# Side-chain swaps in a minibinder against a HEPN AbiU2-like protein

The target was a HEPN AbiU2-like domain-containing protein from Burkholderiaceae.

Target sequence: MALTRRQRLRRVGTVCCHTLRNLAYYRAWFEMEKPRANEQFWISVNGNFADVTVLEWCKVLADDKGKHHWTKVVRDERAFMIGLLARLGTDEVTWSAYVKAMRFLRDKFIAHLDDELLMTLPQLDVAKVSVVYLYTYLLENEDERDVFVDAPQNAVEWFDRFSDEARAIYHA

Starting binder sequence: MRKIRTVIFKAEKGEKRAFKNIVHLVQRSTGKDGAKVELLDEEKNAYKFTFSNGDIVTAYVDDDGDLVVIIEEDEE

The two are predicted to dock like this:
Amino acid sequence: MALTRRQRLRRVGTVCCHTLRNLAYYRAWFEMEKPRANEQFWISVNGNFADVTVLEWCKVLADDKGKHHWTKVVRDERAFMIGLLARLGTDEVTWSAYVKAMRFLRDKFIAHLDDELLMTLPQLDVAKVSVVYLYTYLLENEDERDVFVDAPQNAVEWFDRFSDEARAIYHA
Amino acid sequence: MRKIRTVIFKAEKGEKRAFKNIVHLVQRSTGKDGAKVELLDEEKNAYKFTFSNGDIVTAYVDDDGDLVVIIEEDEE
């Protein structure tokens, strides 16, 4: 059975929130002071936050054939893309290269650099800004019959809340 | 002037450092996540990270299995 537009909007919004939560946890780890007794535990846990961040990001911003890609829920794709590129301060060629780097990171990250002597690791701040833009765009332009009434109303505040939560745990 | 600092991540005996873990530890050590990564020596798991601001990180696994992260920064 195919998803309704309301269901698709809700799922895309949820994926955006998951991306932001996991990224907030991962980036806050950078502020944790030198390793405690459970160093390998923290490496493993934060590696998972990074993995989920990249996985969820790709669902909404990279996998254009997927059911949860932004093109499945945004009606005016040109207006969306113009706004996205302006927010990132970039052009479509550079954005396309970023999307490819994120897909490569998802698909090949657990493997060594095989026959390639070079790999590009994408900046996760671009992932943050693009997901904040997408989520905010949906709230402002694609809300349908209060689909987001019980959802976070501010993506930046959502991110900051989980950053603060993680910092409290890392400094405890 | 360039500053050099070294961070060492001790490994449990027999632990194998996967490339993914090396990347995460370099990102944590520098507070930066975007870089170009070059394989320098497959046997030593040695990698060079070049960040957009010119910082260079060399990471490798030493004879004890520890990850050595050498960070070259331009700071004044």

All structures and effects on binding described here came from computational prediction, and none was measured in a laboratory.

## 1. Gly31 and Val37

With valine in place of Gly31 and alanine in place of Val37 in the starting binder, predicted affinity fell sharply. Binder Val37, in the second strand, had paired its backbone with target Met119 and rested against target Leu121, while loop residue Gly31 had grazed target Arg27 and Phe30. The mutant could not be placed reliably, so lost strand packing and a crowded loop were only possible causes. The starting design was retained.

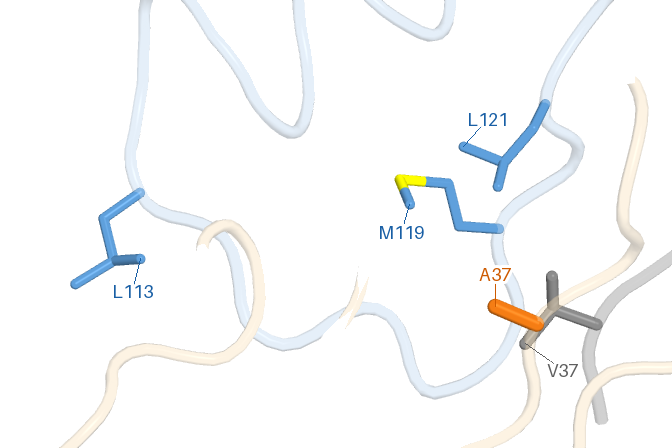
Alanine (orange) in place of binder Val37 (gray), with target Leu113, Met119 and Leu121 in blue. These views use one predicted model apiece and draw its polar contacts as dashes; a bond that most other predictions lack is treated as absent in the text.

## 2. Glu15 and Gln27

Predicted affinity rose with phenylalanine in place of Glu15 and asparagine in place of Gln27. The shorter amide at binder position 27 preserved the hydrogen bond to target Tyr26 and the packing against target Phe30. Binder Glu15 had touched target Gln40, whereas the phenylalanine found no consistent partner. Elsewhere, binder Ser52 gained a hydrogen bond to target Gln123, but the contacts did not clearly explain the rise. Both swaps were carried forward.

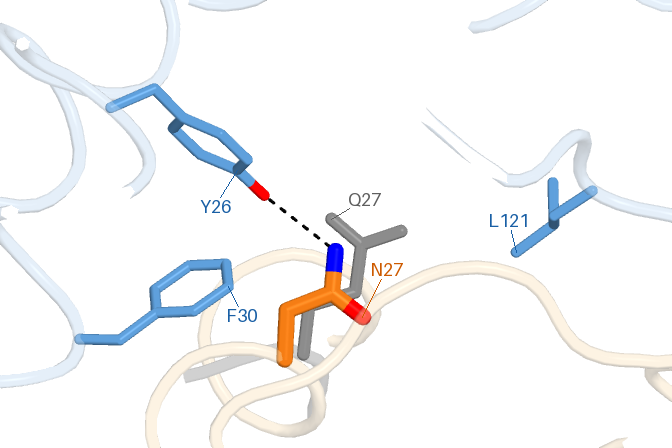
Asparagine in place of binder Gln27, with target Tyr26, Phe30 and Leu121.

## 3. Arg28 and Glu38

Isoleucine in place of Arg28, with phenylalanine in place of Glu38, made predicted affinity fall far below that of the best design so far. Binder Arg28 had lain against target Trp29 and Met32, hydrogen-bonded to the backbone of target Met32 and Lys34, and formed a salt bridge with target Glu39. Isoleucine, lacking a polar tip, kept only the tryptophan contact. Binder position 38 moved from target Leu118 to Glu116 and Leu117, and the binder shifted on the target. Neither swap was kept.

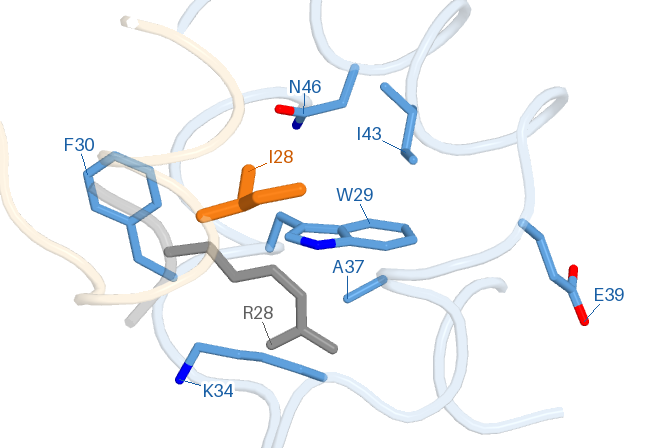
Isoleucine in place of binder Arg28, with target Trp29, Lys34 and Glu39.

## 4. Asn21 and Arg28

A mutant with leucine in place of Asn21 and valine in place of Arg28 showed a large fall in predicted affinity and was dropped. Binder position 21 lost its contact with target Ile43, and the valine only skimmed target Tyr26, Pro35 and Asn46. A short hydrocarbon probably could not replace arginine's reach and polar bonds, although either swap may have contributed.

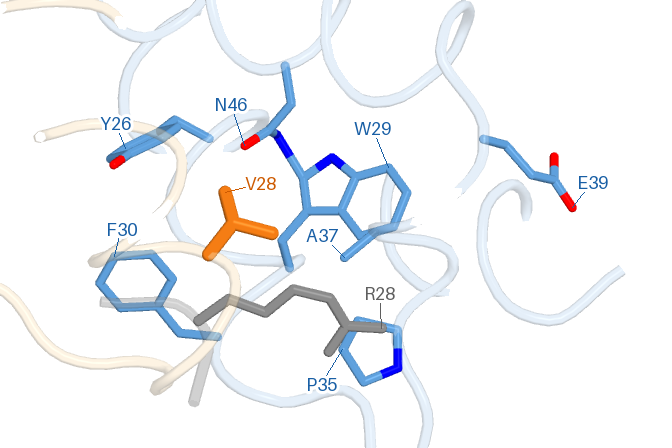
Valine in place of binder Arg28, with target Tyr26, Trp29, Pro35, Glu39 and Asn46.

## 5. Leu25 and Asn27

Predicted affinity fell steeply with tyrosine in place of Leu25 and aspartate in place of Asn27. Binder Leu25 had rested on target Ile43, and binder Asn27 had hydrogen-bonded to target Tyr26 beside Phe30. No dependable complex emerged. Tyrosine may have been too bulky, or aspartate's charge costly to bury against aromatic rings. Both swaps were discarded.

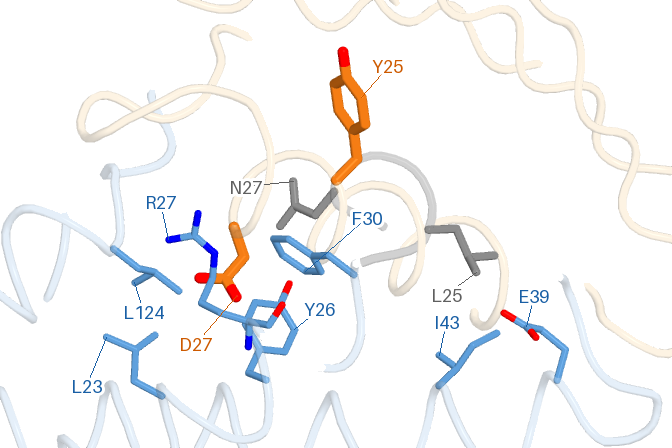
Aspartate in place of binder Asn27 and tyrosine in place of Leu25, laid onto the earlier design's pose, with target Tyr26, Phe30 and Ile43.

## 6. Asn21 and Val37

With tyrosine in place of Asn21 and serine in place of Val37, predicted affinity fell heavily, and the mutant was set aside. The original binder residues had contacted target Ile43 and Leu121, respectively, but the new arrangement was too uncertain to interpret. Like alanine earlier, serine offered less nonpolar surface than valine, which may have loosened the strand.

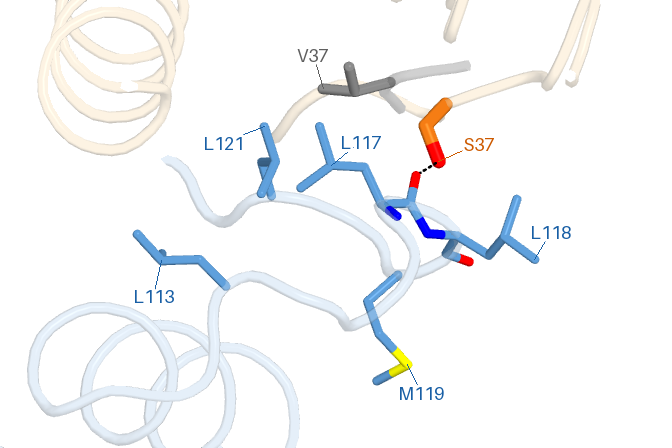
Serine in place of binder Val37, with target Leu118, Met119 and Leu121.

## 7. Asp33 and Glu38

Histidine in place of Asp33 and serine in place of Glu38 brought a large fall in predicted affinity. Binder Asp33 had formed a salt bridge with target Arg27 and nestled against target Leu124, hydrogen-bonding to its backbone. Binder Glu38 had lain against target Leu118. The mutant had no trustworthy placement, possibly because removing the carboxylate at position 33 released the loop. The best design so far stood.

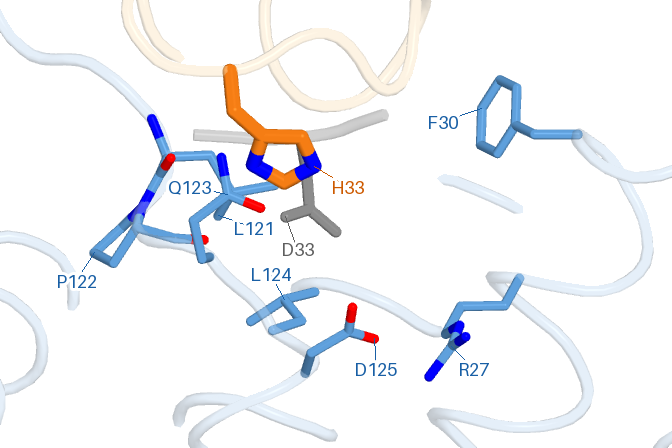
Histidine in place of binder Asp33, with target Arg27, Gln123 and Leu124.

## 8. Asp33 and Gly34

Predicted affinity fell sharply for glutamate in place of Asp33 with tryptophan in place of Gly34, and neither was kept. Binder Gly34 had brushed target Leu121, Pro122 and Gln123, and the mutant's contacts could not be assigned. Glutamate preserved the charge that had paired with target Arg27, so its extra length, or a large ring replacing a flexible glycine, may have disrupted the fit.

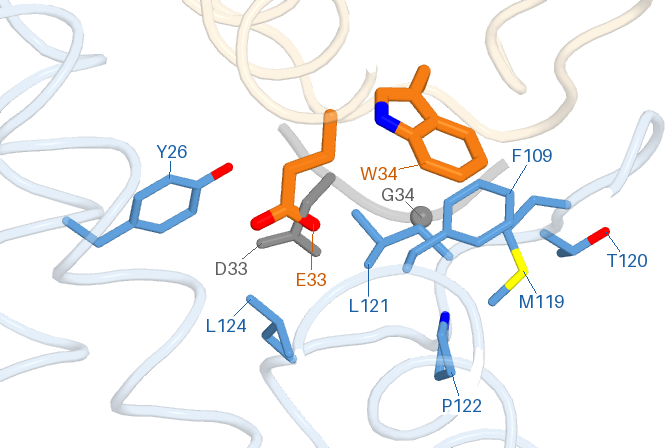
Glutamate in place of binder Asp33 and tryptophan in place of Gly34, with target Leu121, Pro122 and Leu124.

## 9. Ile8 and Gly31

With lysine in place of both Ile8 and Gly31, predicted affinity rose. Where glycine had hardly reached the target, binder Lys31 lay against target Phe30 and formed a salt bridge with target Glu31. A hydrocarbon stem with a charged tip plausibly suited this pairing of a ring and an acid. Binder position 8 had no persistent contact before or after, though an indirect effect remained possible, and binder Arg28 lost its bond to the backbone of target Lys34. This mutant became the best design so far.

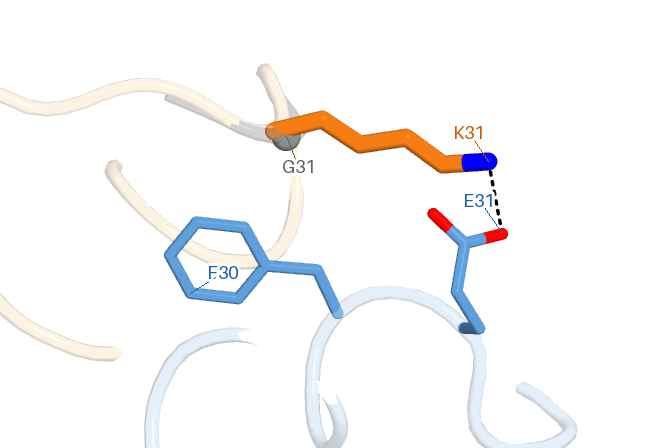
Lysine in place of binder Gly31, with target Phe30 and Glu31.

## 10. Gly34 and Leu39

Aspartate in place of Gly34 and phenylalanine in place of Leu39 caused a steep fall in predicted affinity and were dropped. Both binder positions had made only glancing contacts, and now the aspartate settled against target Gln123 and the phenylalanine against target Leu117. These closer contacts did not explain the loss.

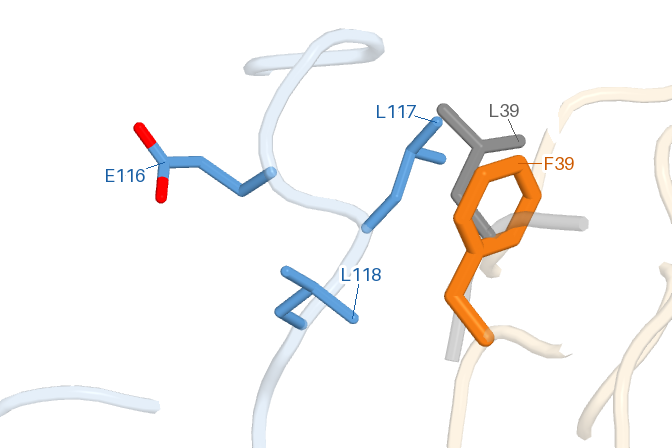
Phenylalanine in place of binder Leu39, with target Glu116, Leu117 and Leu118.

## 11. Val23 and Arg28

For isoleucine in place of Val23 with glutamine in place of Arg28, predicted affinity fell greatly. Binder position 23 kept target Leu121 but lost target Phe109. The glutamine still touched target Trp29 and hydrogen-bonded to target Asn46, yet gave up arginine's contacts with target Phe30 and the Met32 backbone. Binder His24 also parted from target Trp29, suggesting a less snugly seated helix. The swaps were not retained.

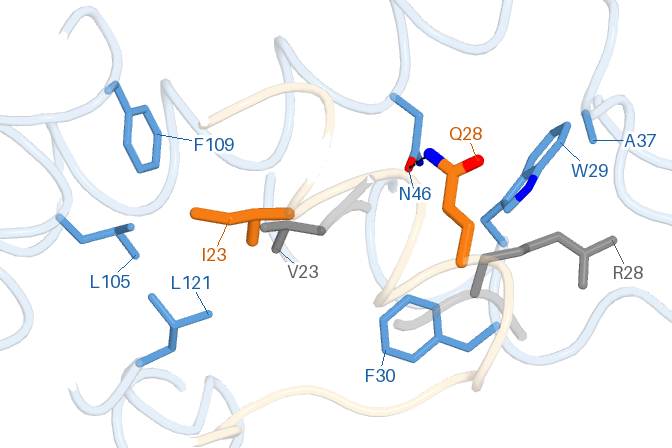
Glutamine in place of binder Arg28 and isoleucine in place of Val23, with target Trp29, Asn46, Phe109 and Leu121.

## 12. Lys20 and Val37

Threonine in place of Lys20 and tryptophan in place of Val37 produced a large fall in predicted affinity, leaving the best design so far unchanged. Threonine stayed against target Phe109 but lost lysine's salt bridge to target Asp51. Tryptophan kept the backbone pairing with target Met119 and spread across target Leu113, Glu116, Met119 and Leu121, while binder Val23 lost target Phe109. The missing salt bridge or the ring's bulk may have outweighed the added packing.

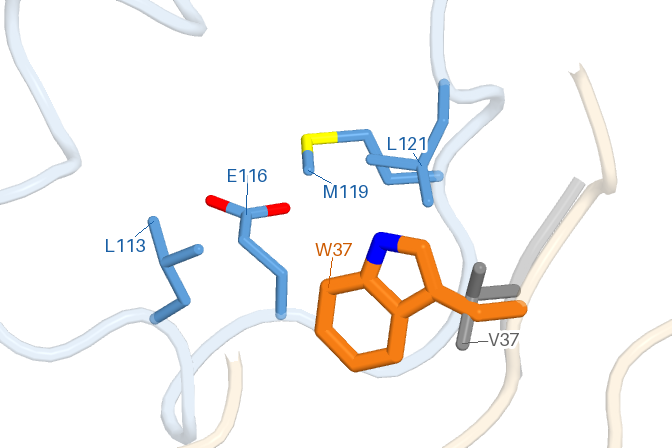
Tryptophan in place of binder Val37, with target Leu113, Glu116, Met119 and Leu121.

## 13. Asn27 and Asp33

Predicted affinity fell with leucine in place of Asn27 and serine in place of Asp33. Leucine could not hydrogen-bond to target Tyr26 and only grazed target Phe30. Serine lost the salt bridge to target Arg27, but kept the bond to the target Leu124 backbone and added bonding to target Gln123, which perhaps limited the damage. Neither swap went forward.

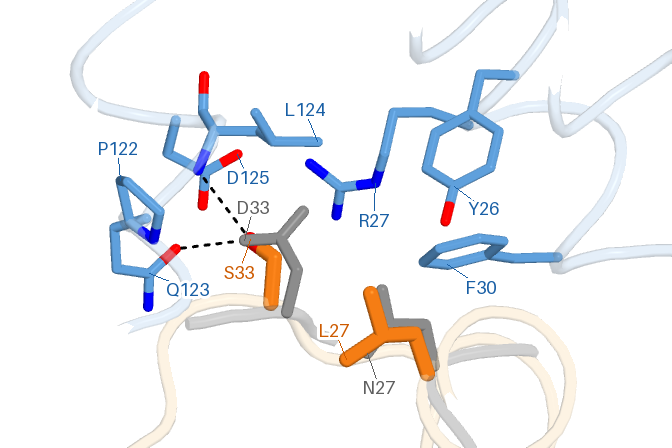
Serine in place of binder Asp33 and leucine in place of Asn27, with target Tyr26, Arg27, Gln123 and Leu124.

## 14. Val23 and His24

With phenylalanine in place of Val23 and tryptophan in place of His24, predicted affinity fell steeply. Binder His24 had hydrogen-bonded to target Tyr26 while tucked among target Trp29, Gly47 and Phe109, and binder Val23 had met target Phe109 and Leu121. The mutant's binding position was unresolved, but the larger rings probably lacked room. Both were discarded.

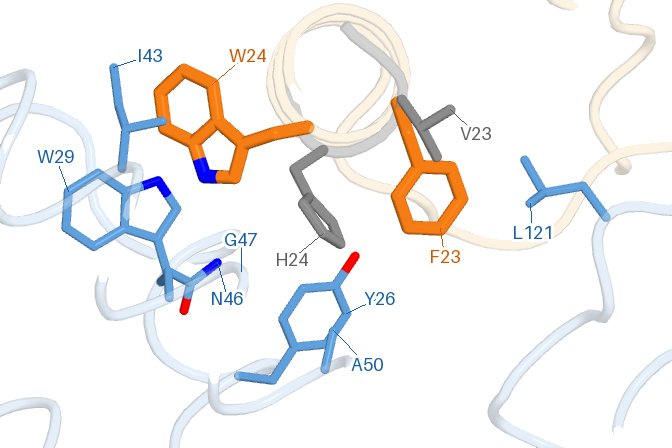
Tryptophan in place of binder His24 and phenylalanine in place of Val23, with target Tyr26, Trp29, Gly47 and Leu121.

## 15. Glu12 and Lys20

Serine in place of Glu12 and glutamate in place of Lys20 led to a fall in predicted affinity and were not kept. Binder position 20 still touched target Phe109, but now presented a negative charge to target Asp51, likely turning attraction into repulsion. The shorter serine also retained little of binder Glu12's contact with target Gln40.

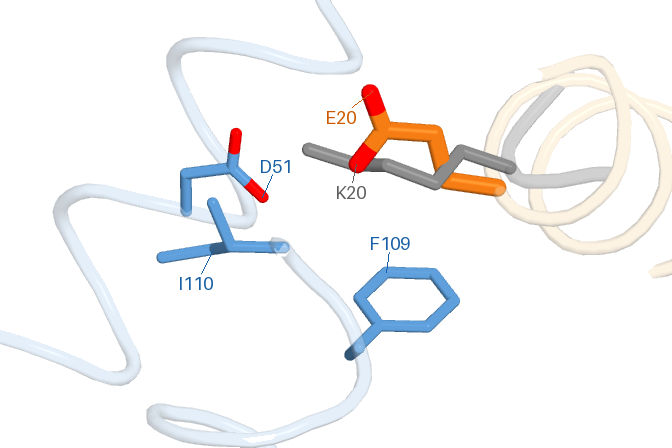
Glutamate in place of binder Lys20, with target Asp51, Phe109 and Ile110.

## 16. Arg17 and Lys20

With tyrosine in place of Arg17 and phenylalanine in place of Lys20, predicted affinity rose, and both swaps were kept. Binder position 20 exchanged its contacts with target Asp51 and Phe109 for packing against target Leu105, Lys108 and Ile110, suggesting that nonpolar burial could replace the salt bridge. The tyrosine lightly touched target Gln40 and Ile43, where arginine had had no regular partner. Binder Phe19, Leu25 and Lys36 gained contacts with target Ile110, Trp29 and Thr120, respectively, although binder Val23 lost target Phe109 and binder Ser52 lost target Gln123.

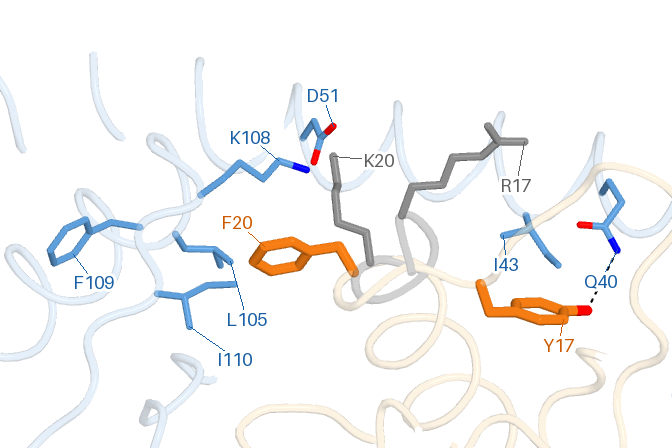
Phenylalanine in place of binder Lys20 and tyrosine in place of Arg17, with target Gln40, Ile43, Leu105, Lys108 and Ile110.

## Final design and the target's preferences

Mutant 16 was the best overall, with a confidently modelled interface and predicted affinity far above the start. It carried Lys8, Phe15, Tyr17, Phe20, Asn27 and Lys31.

Final binder sequence: MRKIRTVKFKAEKGFKYAFFNIVHLVNRSTKKDGAKVELLDEEKNAYKFTFSNGDIVTAYVDDDGDLVVIIEEDEE

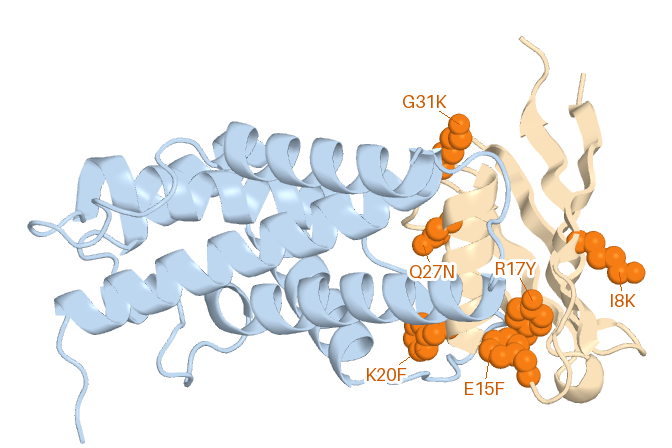
The final complex, with the target in pale blue, the binder in pale orange and side chains that differ from the start as orange spheres.

Because swaps always came in pairs, single-position preferences were inferences. The predictions favored a binder helix presenting His24 and a short amide at position 27 to target Tyr26, and arginine at 28 to target Trp29, Phe30 and the Met32 backbone. Nonpolar packing came from binder Phe19, Phe20, Val23 and Leu25. In the following loop, they favored lysine at 31 against target Phe30, glycine at 34, and aspartate at 33 for target Arg27 and Leu124. Binder Ala35 and Val37 paired their backbones with the target stretch from Leu118 to Leu121.

The predictions disfavored mutants with shorter, uncharged residues at binder position 28, large rings at 23 and 24, aspartate or leucine at 27, or threonine or glutamate at 20. They also disfavored every tested replacement of binder Asn21, Asp33, Gly34, Glu38 and Val37, the last whether smaller or larger.